# Single mutations in a nanobody against an integration host factor-like protein

The target was the integration host factor-like helix-two turn-helix domain-containing protein from Actinomycetota.

Target sequence: MEVPPLTPEQRLAALDKAAETRRRRAELLQQLKSGQLHLSEVLAQRDDPVIARTRASVLLRALPGIGEAKAARAMADIGIAPSRRVRGLGVHQTAALIALFG

Starting nanobody (VHH) binder, numbered sequentially along the chain: EVQLQESGGGLVQAGGSLRLSCAASGSSSSIESAGWYRQAPGKQREVVAVILDGDFEAYVDSVKGRFTISRDNAKNTVYLQMNSLKPEDTAVYYCNVSFPDRPDENEWGKGTLVTVSS

All structures and changes in binding described here were predicted by computation, and none was measured.

## 1. N106D

The comparison of N106D with the starting design, the first template, gave the predicted advantage in binding to the template. In the binder's CDR3, N106 only grazed target V91, as did the aspartate that replaced it. A negative charge beside a hydrophobic side chain may have been unfavourable, although the contacts showed no difference. N106 was retained.

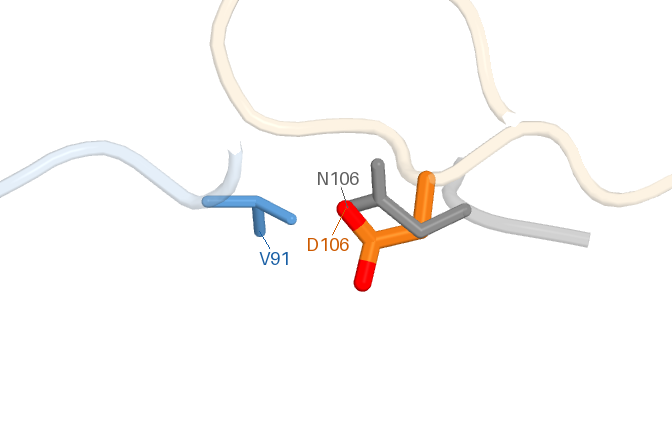
N106D and target V91, with the old side chain in gray, the new one in orange and the target residue in blue. Dashes in these pictures mark polar contacts in a single prediction; the discussion ignores those that don't recur across predictions.

## 2. L52M

Bearing the L52M mutation, the binder was predicted to bind more strongly. L52, in CDR2, lay against target I78 and H92, and methionine kept these contacts while extending to target Q93. Its longer, unbranched and flexible side chain probably followed this helical surface more closely than leucine could. This variant became the template.

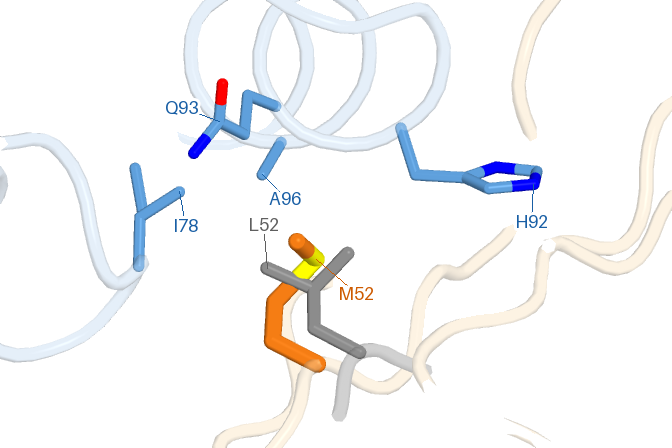
L52M with target I78, H92, Q93 and A96.

## 3. S98V

S98V could be called a heavy loss for predicted binding. In the template, S98 of CDR3 formed a hydrogen bond to target H92, whereas the variant could not be placed reliably on the target. Valine has no hydroxyl with which to make that bond, but without a dependable structure the cause of so large a loss remained uncertain. The template was unchanged.

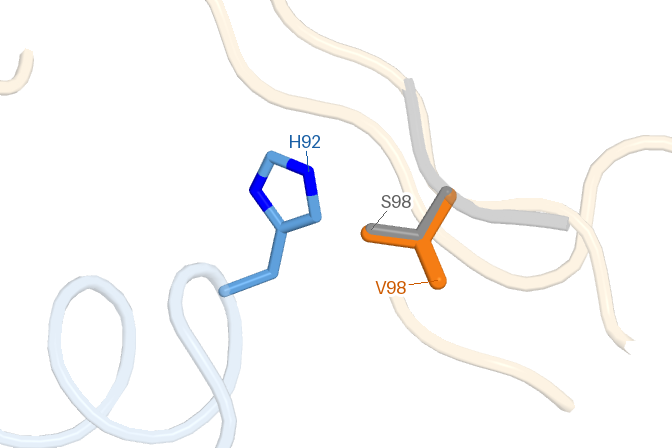
S98V with target H92, the variant laid onto the template's pose.

## 4. S98Y

In the model, S98Y appeared to leave the binder worse at binding the target. The serine's hydrogen bond to target H92 gave way to a marginal contact with the same residue. Tyrosine also carries a hydroxyl, but at the far end of a rigid ring, where it was presumably unable to stand in for that of serine. The mutation was discarded.

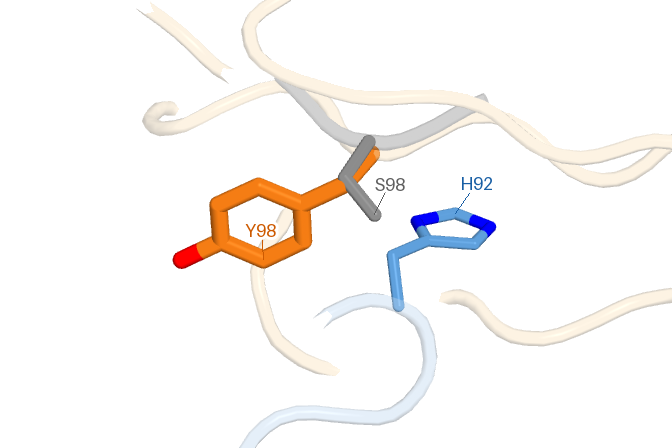
S98Y with target H92.

## 5. V50W

For V50W, the computed verdict was a severely impaired binder. V50, in CDR2, rested on A95 and A96 of a target helix, and with tryptophan there no trustworthy complex emerged. Alanines allow a partner to approach a helix closely, so a space suited to valine probably had no room for an indole ring. V50 was retained.

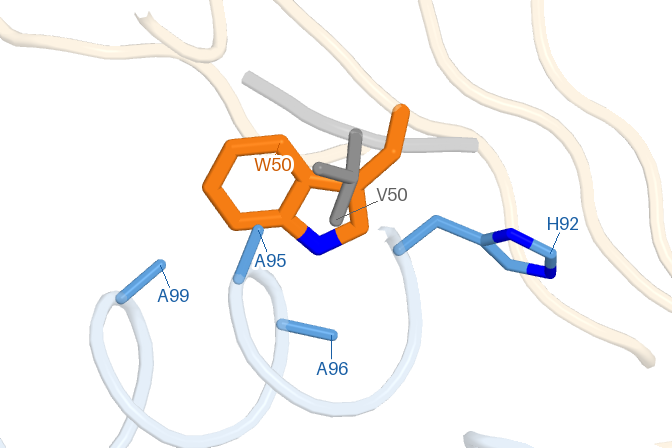
V50W with target H92, A95, A96 and A99.

## 6. A58L

Between A58L and the template, the predicted advantage lay with the template by a wide margin. The methyl group of A58, in CDR2, touched target L100, while the leucine variant had no well-defined binding position. Although leucine is chemically a good partner for another leucine, its extra bulk may have held the two surfaces apart. The mutation was not carried forward.

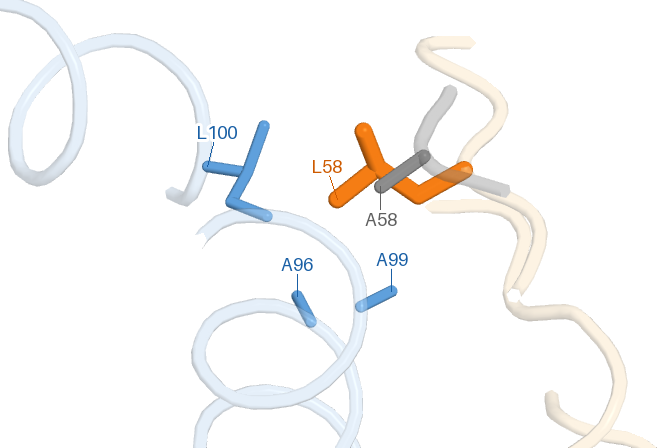
A58L with target A96, A99 and L100.

## 7. S33T

With the S33T mutation, the binder was expected to bind less strongly. In this template, S33 of CDR1 lay against target H92, and threonine both preserved that contact and added a hydrogen bond to the histidine. The contacts therefore did not explain the result, and an added hydrogen bond proved a poor guide to the outcome. S33 was retained.

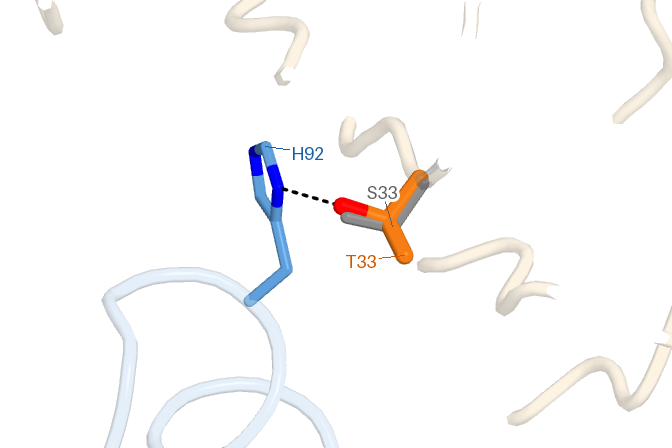
S33T with target H92.

## 8. S33A

S33A counted as a loss for predicted binding. Alanine still touched target H92, as serine had, but the binder's framework residue Y37 lost its contact with that histidine. Since both a larger and a smaller side chain fared worse, serine may have offered the balance of size and polarity that suited the residues gathered around target H92. The template was unchanged.

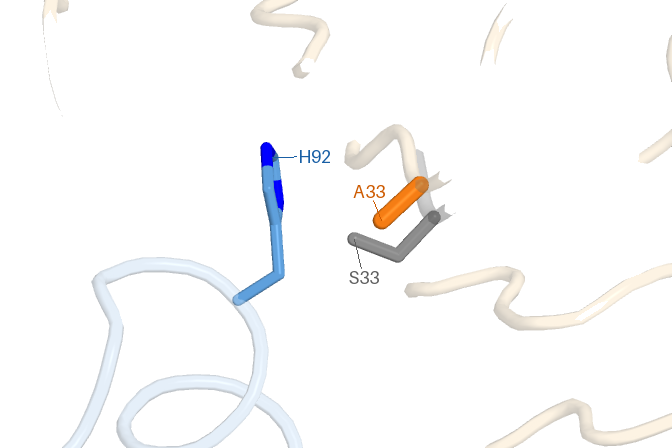
S33A with target H92.

## 9. M52Y

As modelled, M52Y left the binder far worse at binding the target. Methionine had spanned target I78, H92 and Q93, whereas the tyrosine variant yielded no credible arrangement of the two proteins. A broad, rigid ring was probably unable to fit where a flexible chain had lain. M52 was retained.

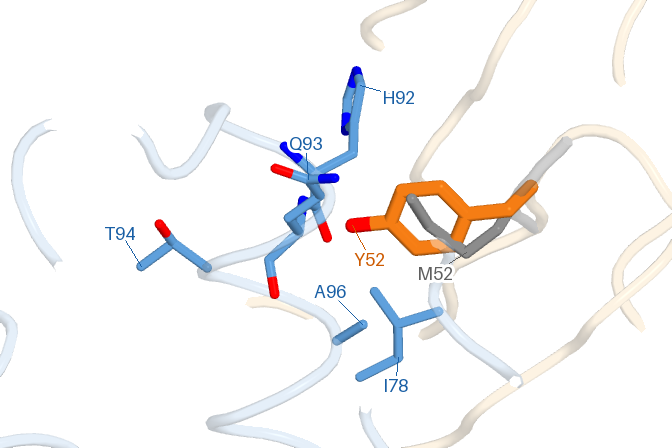
M52Y with target I78, H92, Q93, T94 and A96, the variant laid onto the template's pose.

## 10. D55G

The predicted verdict on D55G was an improved binder. Neither aspartate nor glycine at this CDR2 position made lasting contact with the target, so direct interactions did not account for the gain. Glycine may have eased a turn in the loop carrying the binder's M52 and F56, or removal of the charge may have reduced repulsion from target D77. This variant, containing both L52M and D55G, became the template.

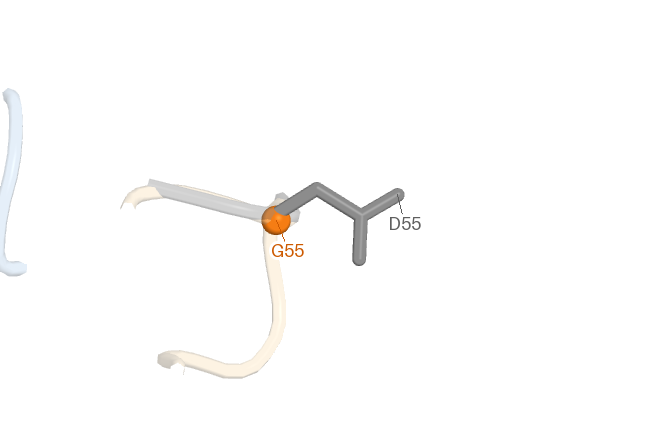
D55G, with no target residue close enough to be drawn.

## 11. S98V

S98V, set against the new template, produced a tie in predicted binding. Valine exchanged the serine's hydrogen bond to target H92 for packing against it, and binder V50 lost contact with target A95. The same mutation had been very damaging in variant 3, before D55G was present, so the hydrogen bond was evidently not always required. The difference could reflect either the altered CDR2 or uncertainty in the predictions. S98 stayed in the template.

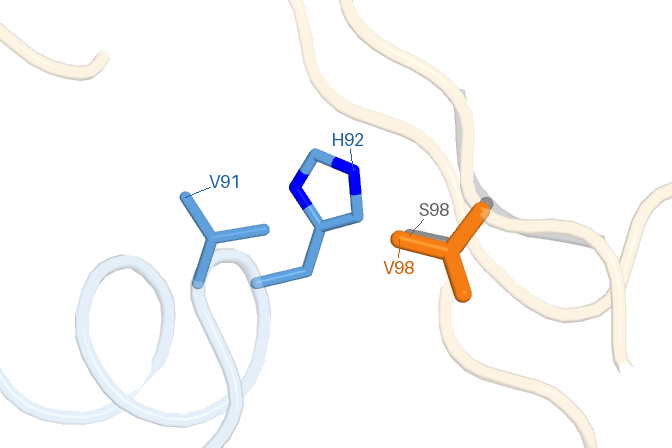
S98V with target V91 and H92.

## 12. G54S

Carrying G54S, the binder was predicted to bind with about the same strength. G54, in CDR2, had no persistent contact with the target, and serine merely brushed target D77. Elsewhere, the binder's framework residue V60 lost its contact with target A99. These changes were apparently either minor or mutually offsetting, and the mutation was not adopted.

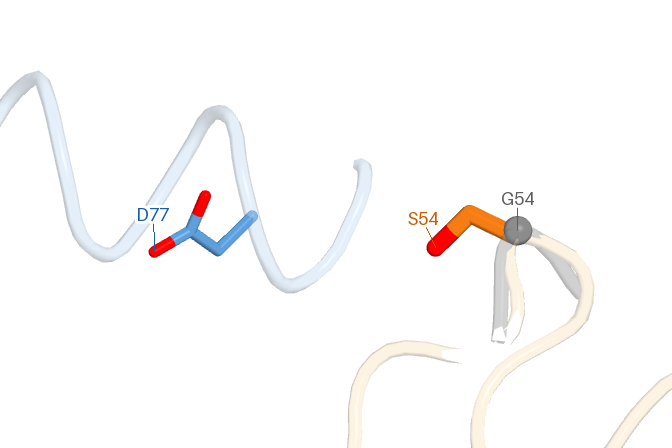
G54S with target D77.

## 13. M52T

M52T amounted to a loss for predicted binding. Threonine kept the contact with target I78 but no longer reached target H92 or Q93, and a new contact between binder V50 and target H92 did not compensate. Together with the results for leucine and tyrosine, this suggested that position 52 favoured reach without the bulk of a ring. M52 was retained.

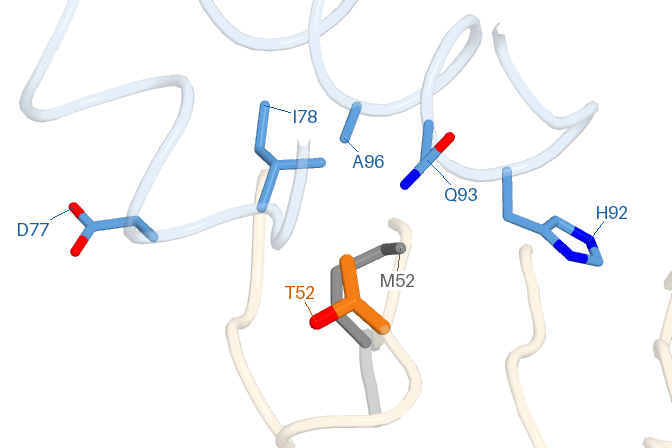
M52T with target D77, I78, H92, Q93 and A96.

## 14. S28I

In the model, S28I seemed to leave the binder no better or worse at binding the target. Neither side chain at this CDR1 position engaged the target consistently, so the added hydrophobic surface presumably had nothing to pack against. The contact between binder V60 and target A99 again disappeared without evident cost. The template was unchanged.

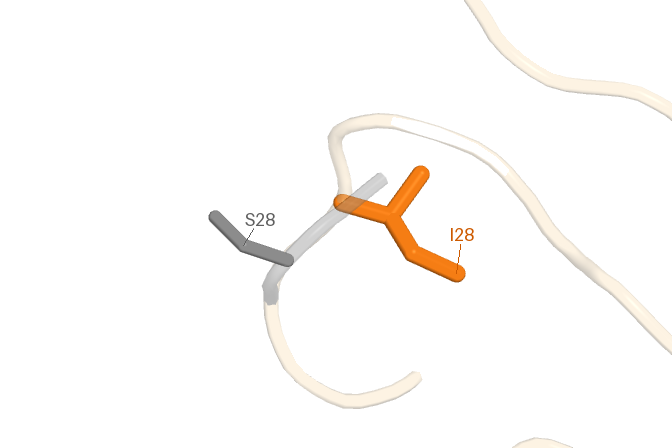
S28I, with no target residue close enough to be drawn.

## 15. E105T

For E105T, the computed verdict was an equivalent binder. This CDR3 position made no stable contact with the target as either glutamate or threonine, although the neighbouring binder residue N106 ceased to pack against target V91. Removing a negative charge was thus not in itself enough to reproduce the gain seen with D55G. E105 was retained.

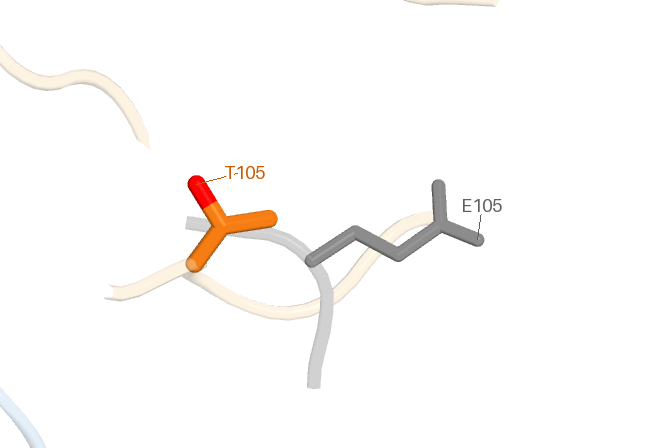
E105T, with the template laid onto the variant's pose and no target residue close enough to be drawn.

## 16. S30G

The comparison of S30G with the template ended in a predicted tie. Position 30, in CDR1, had no sustained contact with the target before or after the mutation, and neither the lost hydroxyl nor the added backbone freedom appeared to matter. The mutation was not carried forward.

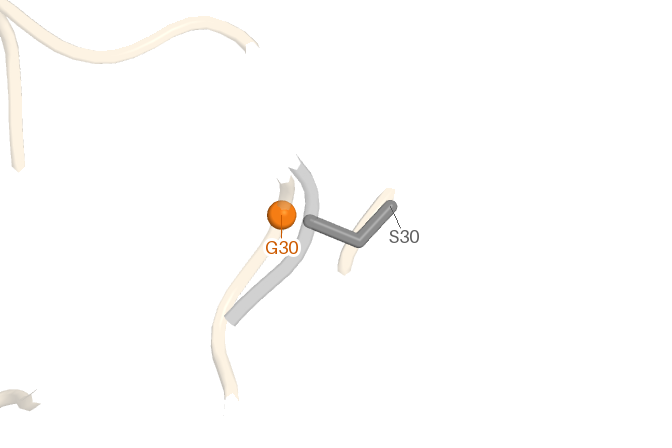
S30G, with no target residue close enough to be drawn.

## The final design and the preferences of the target

The best design was variant 10, which combined the CDR2 mutations L52M and D55G. It was predicted to bind far better than the starting design, and its interface was modelled with moderate confidence.

Final sequence: EVQLQESGGGLVQAGGSLRLSCAASGSSSSIESAGWYRQAPGKQREVVAVIMDGGFEAYVDSVKGRFTISRDNAKNTVYLQMNSLKPEDTAVYYCNVSFPDRPDENEWGKGTLVTVSS

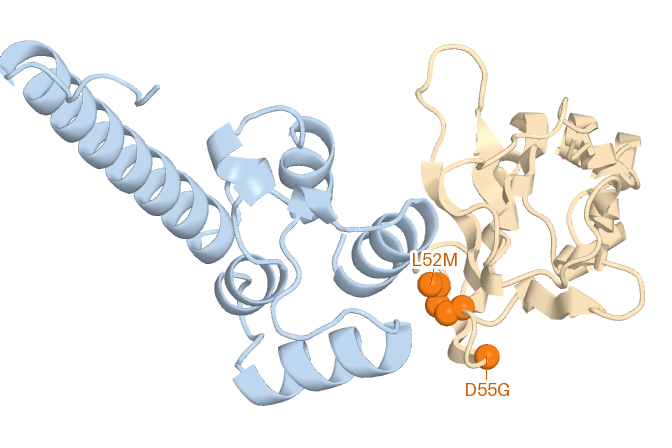
The final complex, with the target in pale blue, the binder in pale orange and the mutated positions, L52M and D55G, as orange spheres.

The predictions favoured a binder that surrounded target H92 and lay closely against the adjoining, largely hydrophobic helical surface. In the final design, binder S33, N96 and S98 formed hydrogen bonds to that histidine, while Y37 and M52 packed against it. Binder Y37, V47, V50, A58 and V60 covered target A95, A96, I98, A99 and L100, and binder F56 lay across target D77, I78 and L100. Binder Y37, V47, F56, V60 and N96 were never mutated, so their roles rested on the modelled contacts alone.

Among the binder positions tested, the predictions preferred a long, flexible hydrophobic side chain at 52, compact ones at 50 and 58, serine at 33 and asparagine over aspartate at 106. Serine was the safest choice at 98, where valine was tolerated only in the template containing D55G. Glycine was favoured at 55 despite having no steady contact with the target, whereas the mutations at 28, 30, 54 and 105 made little difference. The clearest thing to avoid was added bulk within the interface, since tryptophan at 50, tyrosine at 52 or 98 and leucine at 58 all weakened predicted binding.